The binder covers a patch of a glutaredoxin family protein from Chloroflexota, made of one face of a short helix and the loops beside it.

Target sequence: MPEVILYRQAACAACGPVERFLRERGVPFVSKDIGADPQALEEFVRLGYLSTPVTVIDGTPVPGFQPKRLAQLLQRAAEREGG

Starting binder, a 94-residue minibinder: PSLREKIREILREYRRKLRENARQFREKMRRLARAYARAVAAGGEGGGEDEESMSTAQVLRAMRDYILQQAGFAALLAEYYSRRIARAIREALA

Predicted structure:
Amino acid sequence: MPEVILYRQAACAACGPVERFLRERGVPFVSKDIGADPQALEEFVRLGYLSTPVTVIDGTPVPGFQPKRLAQLLQRAAEREGG
Amino acid sequence: PSLREKIREILREYRRKLRENARQFREKMRRLARAYARAVAAGGEGGGEDEESMSTAQVLRAMRDYILQQAGFAALLAEYYSRRIARAIREALA
């Protein structure tokens, strides 16, 4: 089971598409709103990205909605966990 | 490092983030402007999620949403760095 964190804001057009992508694939994730959570904001600033969403899969960040990249990382994570 | 040096370092980091943010904003807006021009040339129609296949309506929405998102993030950065300066001051007075 990969560790998936989604960094988001309230005004975030591409966040919905990422969430839908993850839900359709049955991938549990932790959603962190950088506007509501000061710790999430600190984490996000340290990642070095300047807009949401950023999806972190087993420590690998994916900025924006990149369905091919997300699928690749989720597949690799599944292979590591169970083959 | 002195309090003055700590504040200078925090402000230097903040200015660096602002410059990076401005550069990425300009780059994204240029890309959306090109997407708009292409959509106009194609008759205003489209429907893909890629910038290259977007309709004029989709591009305008993306511009608005990106501008609003950028404004929100700039406010969060200002809040974050203000809190770091305040923390540095409190620690120096403790």

The structures and binding calls here are all computed, with no measured affinities behind them. The binder's second helix lies across the patch, from target A11 and A13 past I34 and F44 to L41 and V45, while its first helix passes target L50. Each swap changes the binder and is compared with the incumbent, the best design so far.

Trial 1 is Q24E, at a first-helix glutamine resting against target L50. The swap leaves the predicted hold on the target about as it was, so the starting design stays. Glutamate makes the same contact, probably because it has the same short hydrocarbon stem.

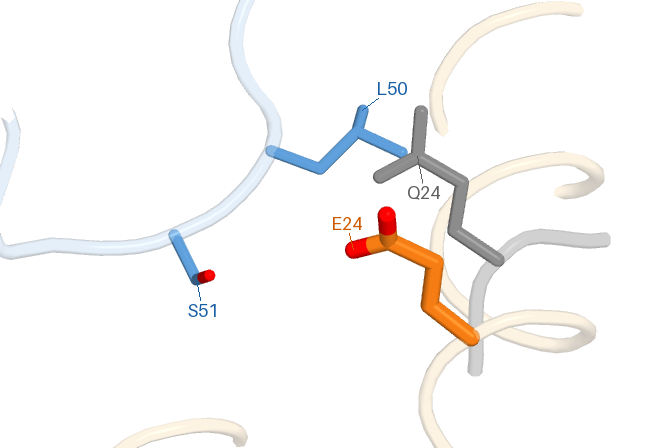
Q24E beside target L50 and S51, with the old side chain gray, the new one orange and target residues blue. The close-ups each come from a single predicted structure, whose polar contacts are dashed; a bond that most other predictions lack is treated as absent in the text.

Trial 2, L76V, shortens a second-helix leucine that sits on target I34, G35 and L41. The computed outcome is a less stable complex, and the binder no longer settles into a reliable position. Valine likely cannot reach as far, and its branching near the backbone suits a helix less well.

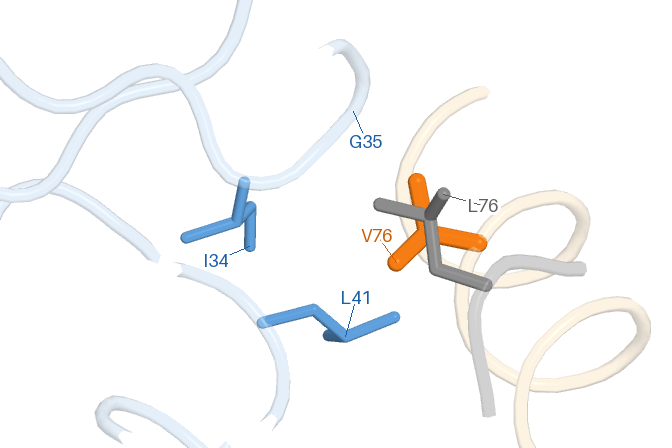
L76V with target I34, G35 and L41.

Trial 3 is E20R, where the first-helix glutamate only grazes target L50. The call is that predicted binding is flat. Arginine lies against L50 and binder K17 meets target V45, but these additions seem to count for little, and the swap is not kept.

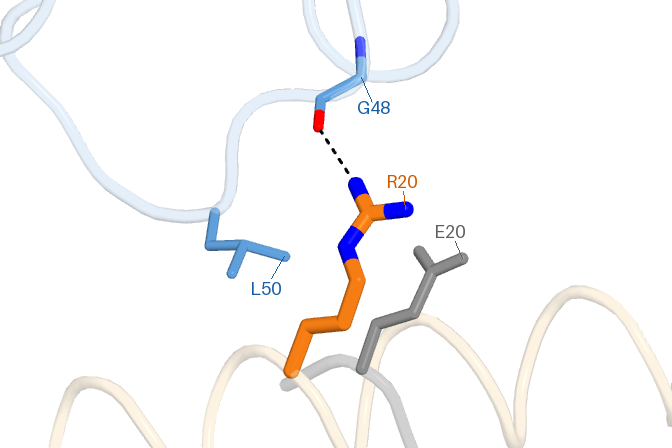
E20R near target G48 and L50.

Trial 4, L77N, replaces a second-helix leucine that brushes target V45. This mutant should bind less avidly than the incumbent, according to the prediction. Its placement becomes uncertain, so there are no contacts to read. Asparagine is polar and a poor helix former, and either trait could hurt here.

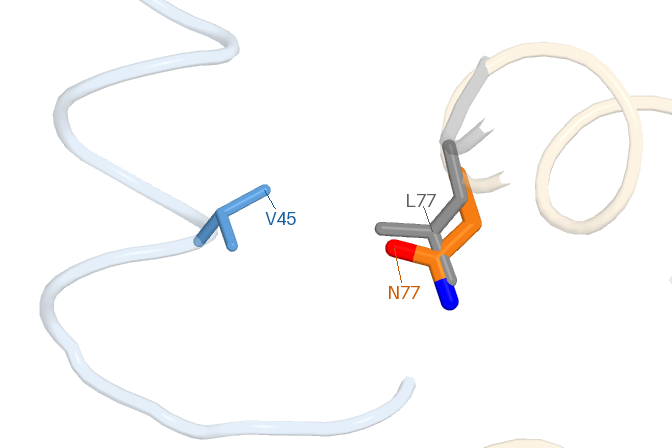
L77N next to target V45.

Trial 5 is G72V, at a second-helix glycine just within reach of target Q9. The modelled grip tightens, making this the new incumbent. Valine lightly touches target Q9, A10 and A11. Binder L68 now meets target A11 and binder R83 meets target P38, though binder Q69 gives up a hydrogen bond to target T52. Valine plausibly fills a gap and steadies the helix against the loop.

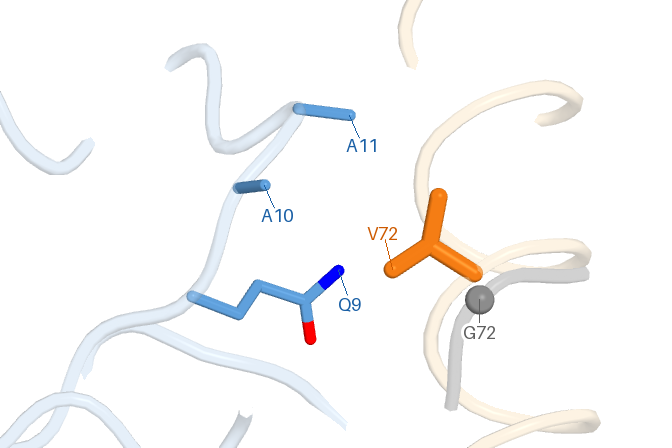
G72V facing target Q9, A10 and A11.

Trial 6, L77F, returns to the leucine skimming target V45. The swap is predicted to destabilize the complex. Yet phenylalanine presses on target V45 and L50, binder N21 reaches L50, and binder Q69 recovers its bond to target T52. These gains don't explain the result. With asparagine also faring worse, the site may need both leucine's greasiness and its size.

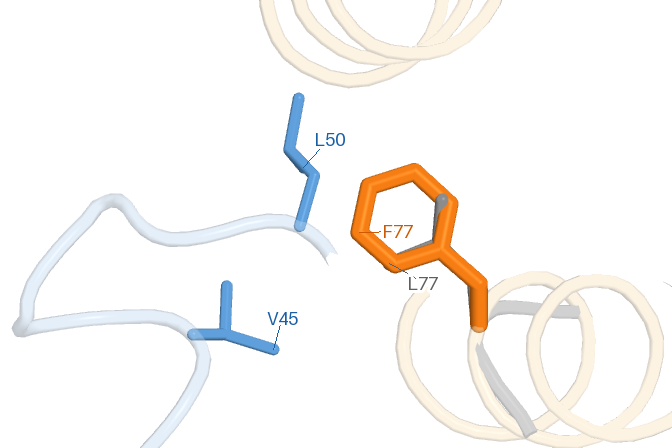
L77F with target V45 and L50.

Trial 7 is E20F, again at the glutamate on the fringe of target L50. Predicted binding is down. The ring and binder N21 both contact L50, and the Q69 bond to target T52 returns, but binder R83 leaves target P38. Perhaps a rigid ring here shifts the binder in a way that flexible arginine does not.

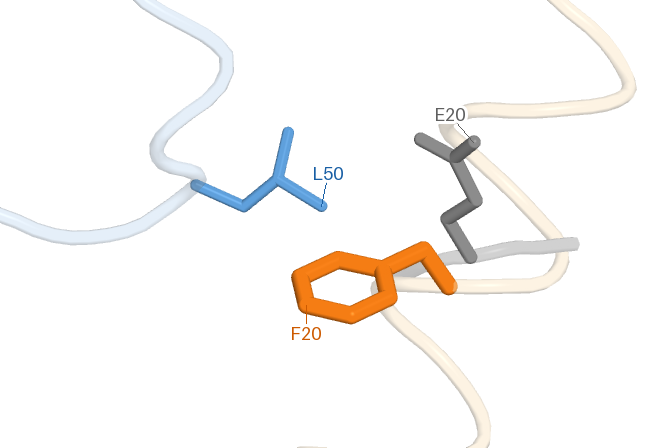
E20F beside target L50.

Trial 8 pairs D65Y with R83A, at opposite ends of the second helix's footprint. The aspartate grazes target A13, and the arginine leans on target P38. The double mutant is expected to bind less avidly. Tyrosine covers A13 and binder N21 hydrogen-bonds to the backbone of target L50, but alanine has no lasting contact and binder L68 loses target A11. Neither swap can be blamed separately.

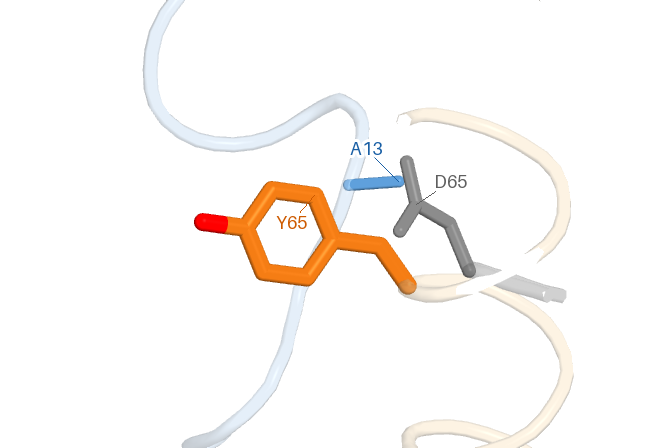
D65Y next to target A13.

Trial 9, Y80F, takes the hydroxyl off a second-helix tyrosine lying across target L41, E42 and V45. This loosens the predicted hold. Phenylalanine touches the same residues, so the contacts offer no explanation. The hydroxyl may suit the polar surroundings of E42, though no hydrogen bond is seen.

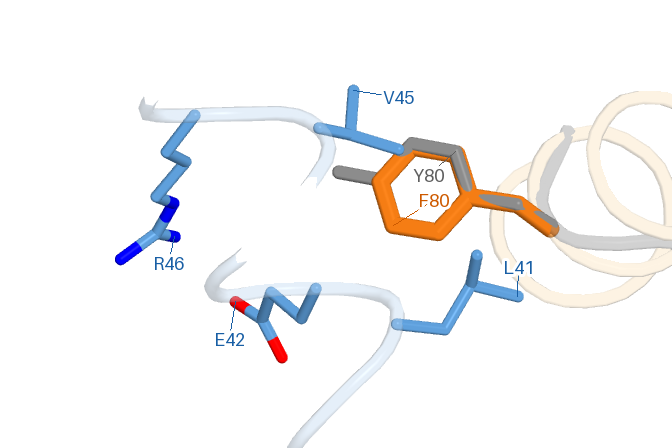
Y80F with target L41, E42, V45 and R46.

Trial 10 combines Y80F with R83L, changing both that tyrosine and the arginine on target P38. The modelled outcome is a less stable complex. The ring keeps its partners and binder Q69 packs against target Q9, while leucine finds no steady partner and binder L68 comes off target A11. Y80F already loses ground alone, so the cost of R83L is unclear.

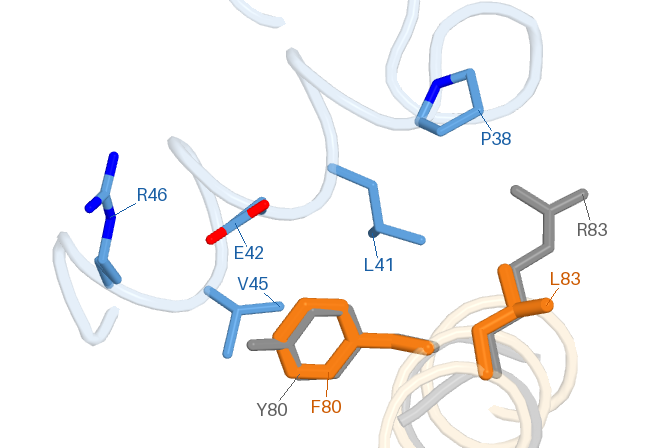
Y80F and R83L with target P38, L41, E42, V45 and R46.

Trial 11 is E20Y with V72A. The glutamate grazes target L50, and the valine brushes target Q9, A10 and A11. The computed call is that binding is down. Tyrosine rests on L50 and binder L77 on target V45, but alanine reaches only Q9. Binder L68 loses A11, and binder Q69 loses a backbone hydrogen bond to Q9. Either swap could be responsible, since one adds a ring at position 20 and the other trims the helpful valine.

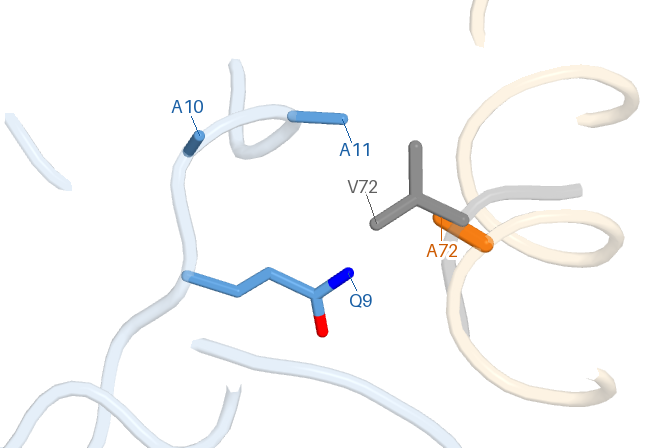
V72A facing target Q9, A10 and A11.

Trial 12 repeats L76V, now with V72 in place and the leucine still on target I34, G35 and L41. The mutant is predicted to bind far less avidly. Again no dependable pose emerges, suggesting that V72 cannot make up for a short side chain here.

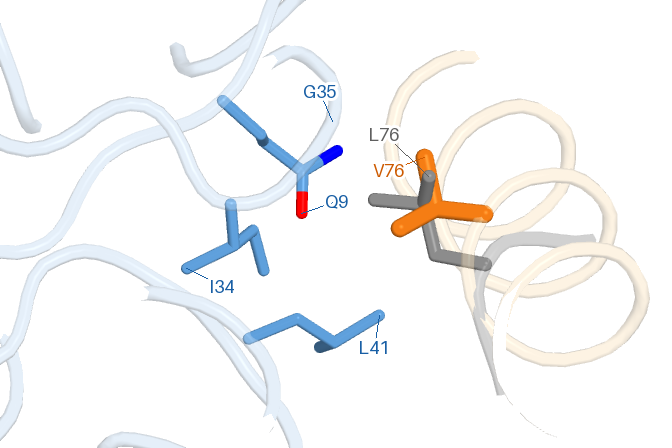
L76V with target Q9, I34, G35 and L41.

Trial 13, L76H, puts a small polar ring in place of that same leucine. The predicted hold is about unchanged, and leucine stays. Histidine keeps the contacts with target I34, G35 and L41, which suggests that reach and fit matter more here than strict hydrophobicity.

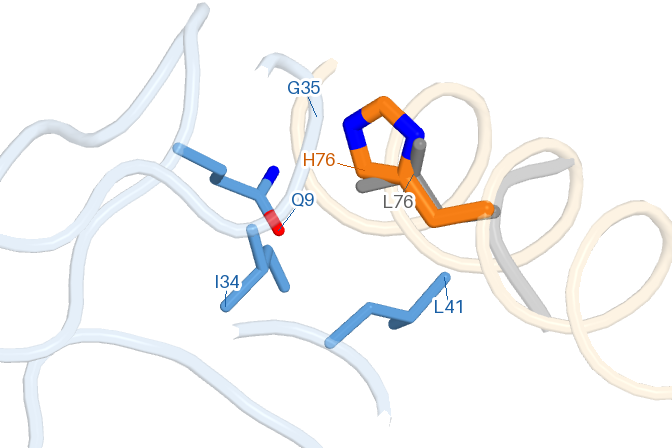
L76H with target Q9, I34, G35 and L41.

Trial 14, L76W, tries a much larger ring on that I34, G35 and L41 surface. The complex is sharply destabilized in the prediction, with no trustworthy placement for the binder. Taken together, the variants point to a size window, with valine too short and tryptophan too bulky.

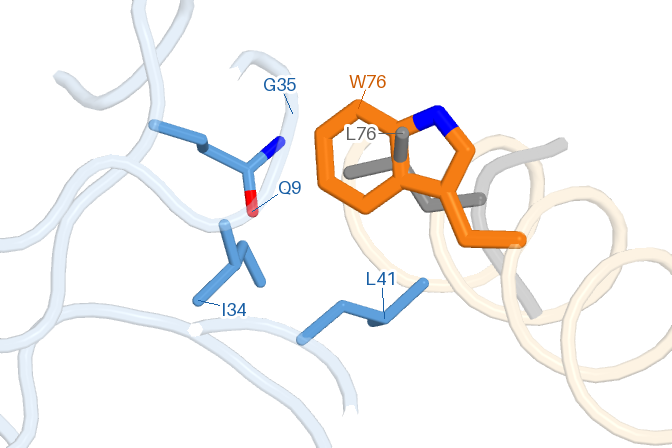
L76W with target Q9, I34, G35 and L41.

Trial 15 pairs Q24L with F73M. The glutamine lies on target L50, and the second-helix phenylalanine on target I34, F44 and L50. Predicted binding is up, and both swaps enter the incumbent. Leucine keeps L50, while methionine keeps F44 and L50 and trades I34 for S51. Binder E20 and L77 also close in on L50, and binder Q69 hydrogen-bonds to target S51. A greasier residue 24 and a more pliable residue 73 may seat the L50 loop better, but the credit can't be divided.

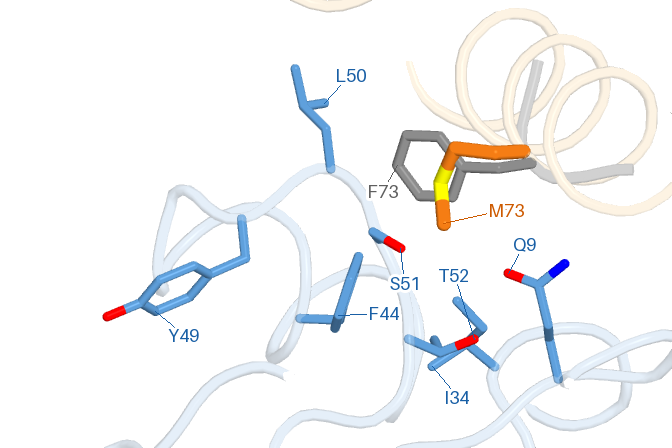
F73M among target Q9, I34, F44, Y49, L50, S51 and T52.

Trial 16 is G46E, in a binder loop with no lasting target contact. By the prediction, this mutant should bind much as the incumbent does. Glutamate also stays clear of the target, the likely reason nothing changes, and glycine is retained.

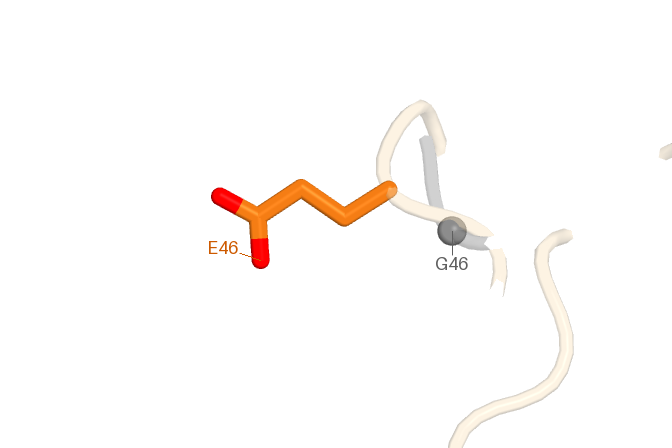
G46E, with no target residue near enough to draw.

Trial 17, N21F, replaces a first-helix asparagine that skims target L50. The modelled hold gets tighter, and the swap is carried forward. Phenylalanine packs against L50, binder Q70 hydrogen-bonds to the L50 backbone, and binder M73 reaches target I34. The ring probably helps enclose the leucine, from a better angle than position 20 offers.

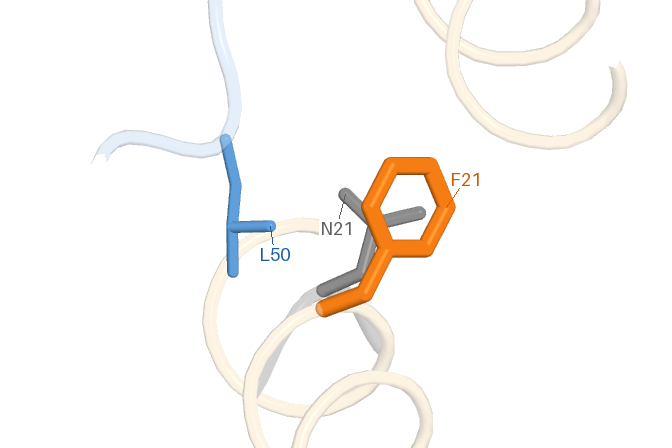
N21F beside target L50.

Trial 18 is Y81E, at a second-helix tyrosine lightly touching target V45. The predicted outcome is a less stable complex. Glutamate makes no steady contact, although binder K17 now meets V45. The tyrosine may shelter this greasy edge or brace the binder's own helices, jobs a charged side chain would do poorly.

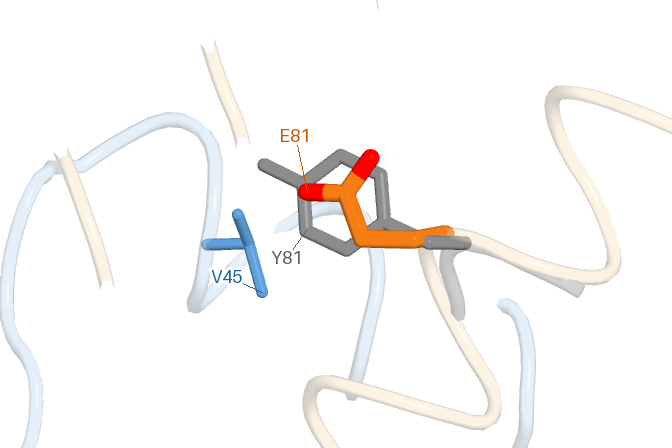
Y81E near target V45.

The best design overall comes from trial 17 and carries N21F, Q24L, G72V and F73M. It is predicted to bind far better than the start, with a confidently modelled interface.

Final sequence: PSLREKIREILREYRRKLREFARLFREKMRRLARAYARAVAAGGEGGGEDEESMSTAQVLRAMRDYILQQAVMAALLAEYYSRRIARAIREALA

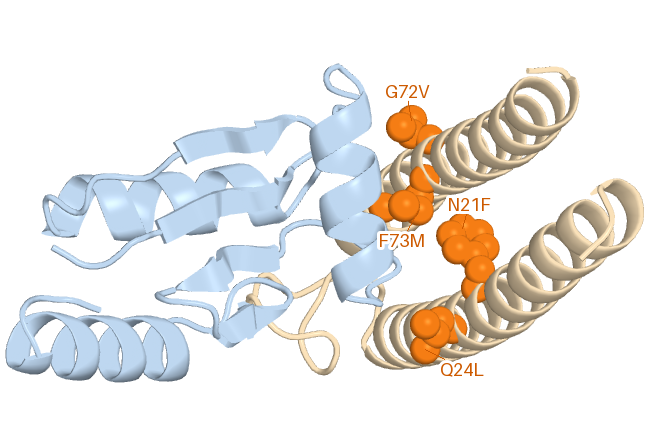
The final complex, with the target pale blue, the binder pale orange and side chains that differ from the start as orange spheres.

So what does this target want? The predictions favor a nonpolar collar around target L50, built from binder F21, L24, M73 and L77, with M73 also reaching target I34 and F44. L24 and M73 are supported only as a pair. Position 76 needs a medium side chain, leucine or histidine, over target I34, G35 and L41. Position 80 prefers tyrosine along the target helix, and position 72 prefers valine to glycine beside the Q9 to A11 loop. Binder Q69 and Q70 supply hydrogen bonds to the target's loops, while L68 and R83 rest on target A11 and P38, though none of these is tested alone.

The predictions argue against valine or tryptophan at 76, asparagine or phenylalanine at 77, phenylalanine at 20 or 80, and glutamate at 81. They favor side chains that fit their spot over those that simply touch more of the target.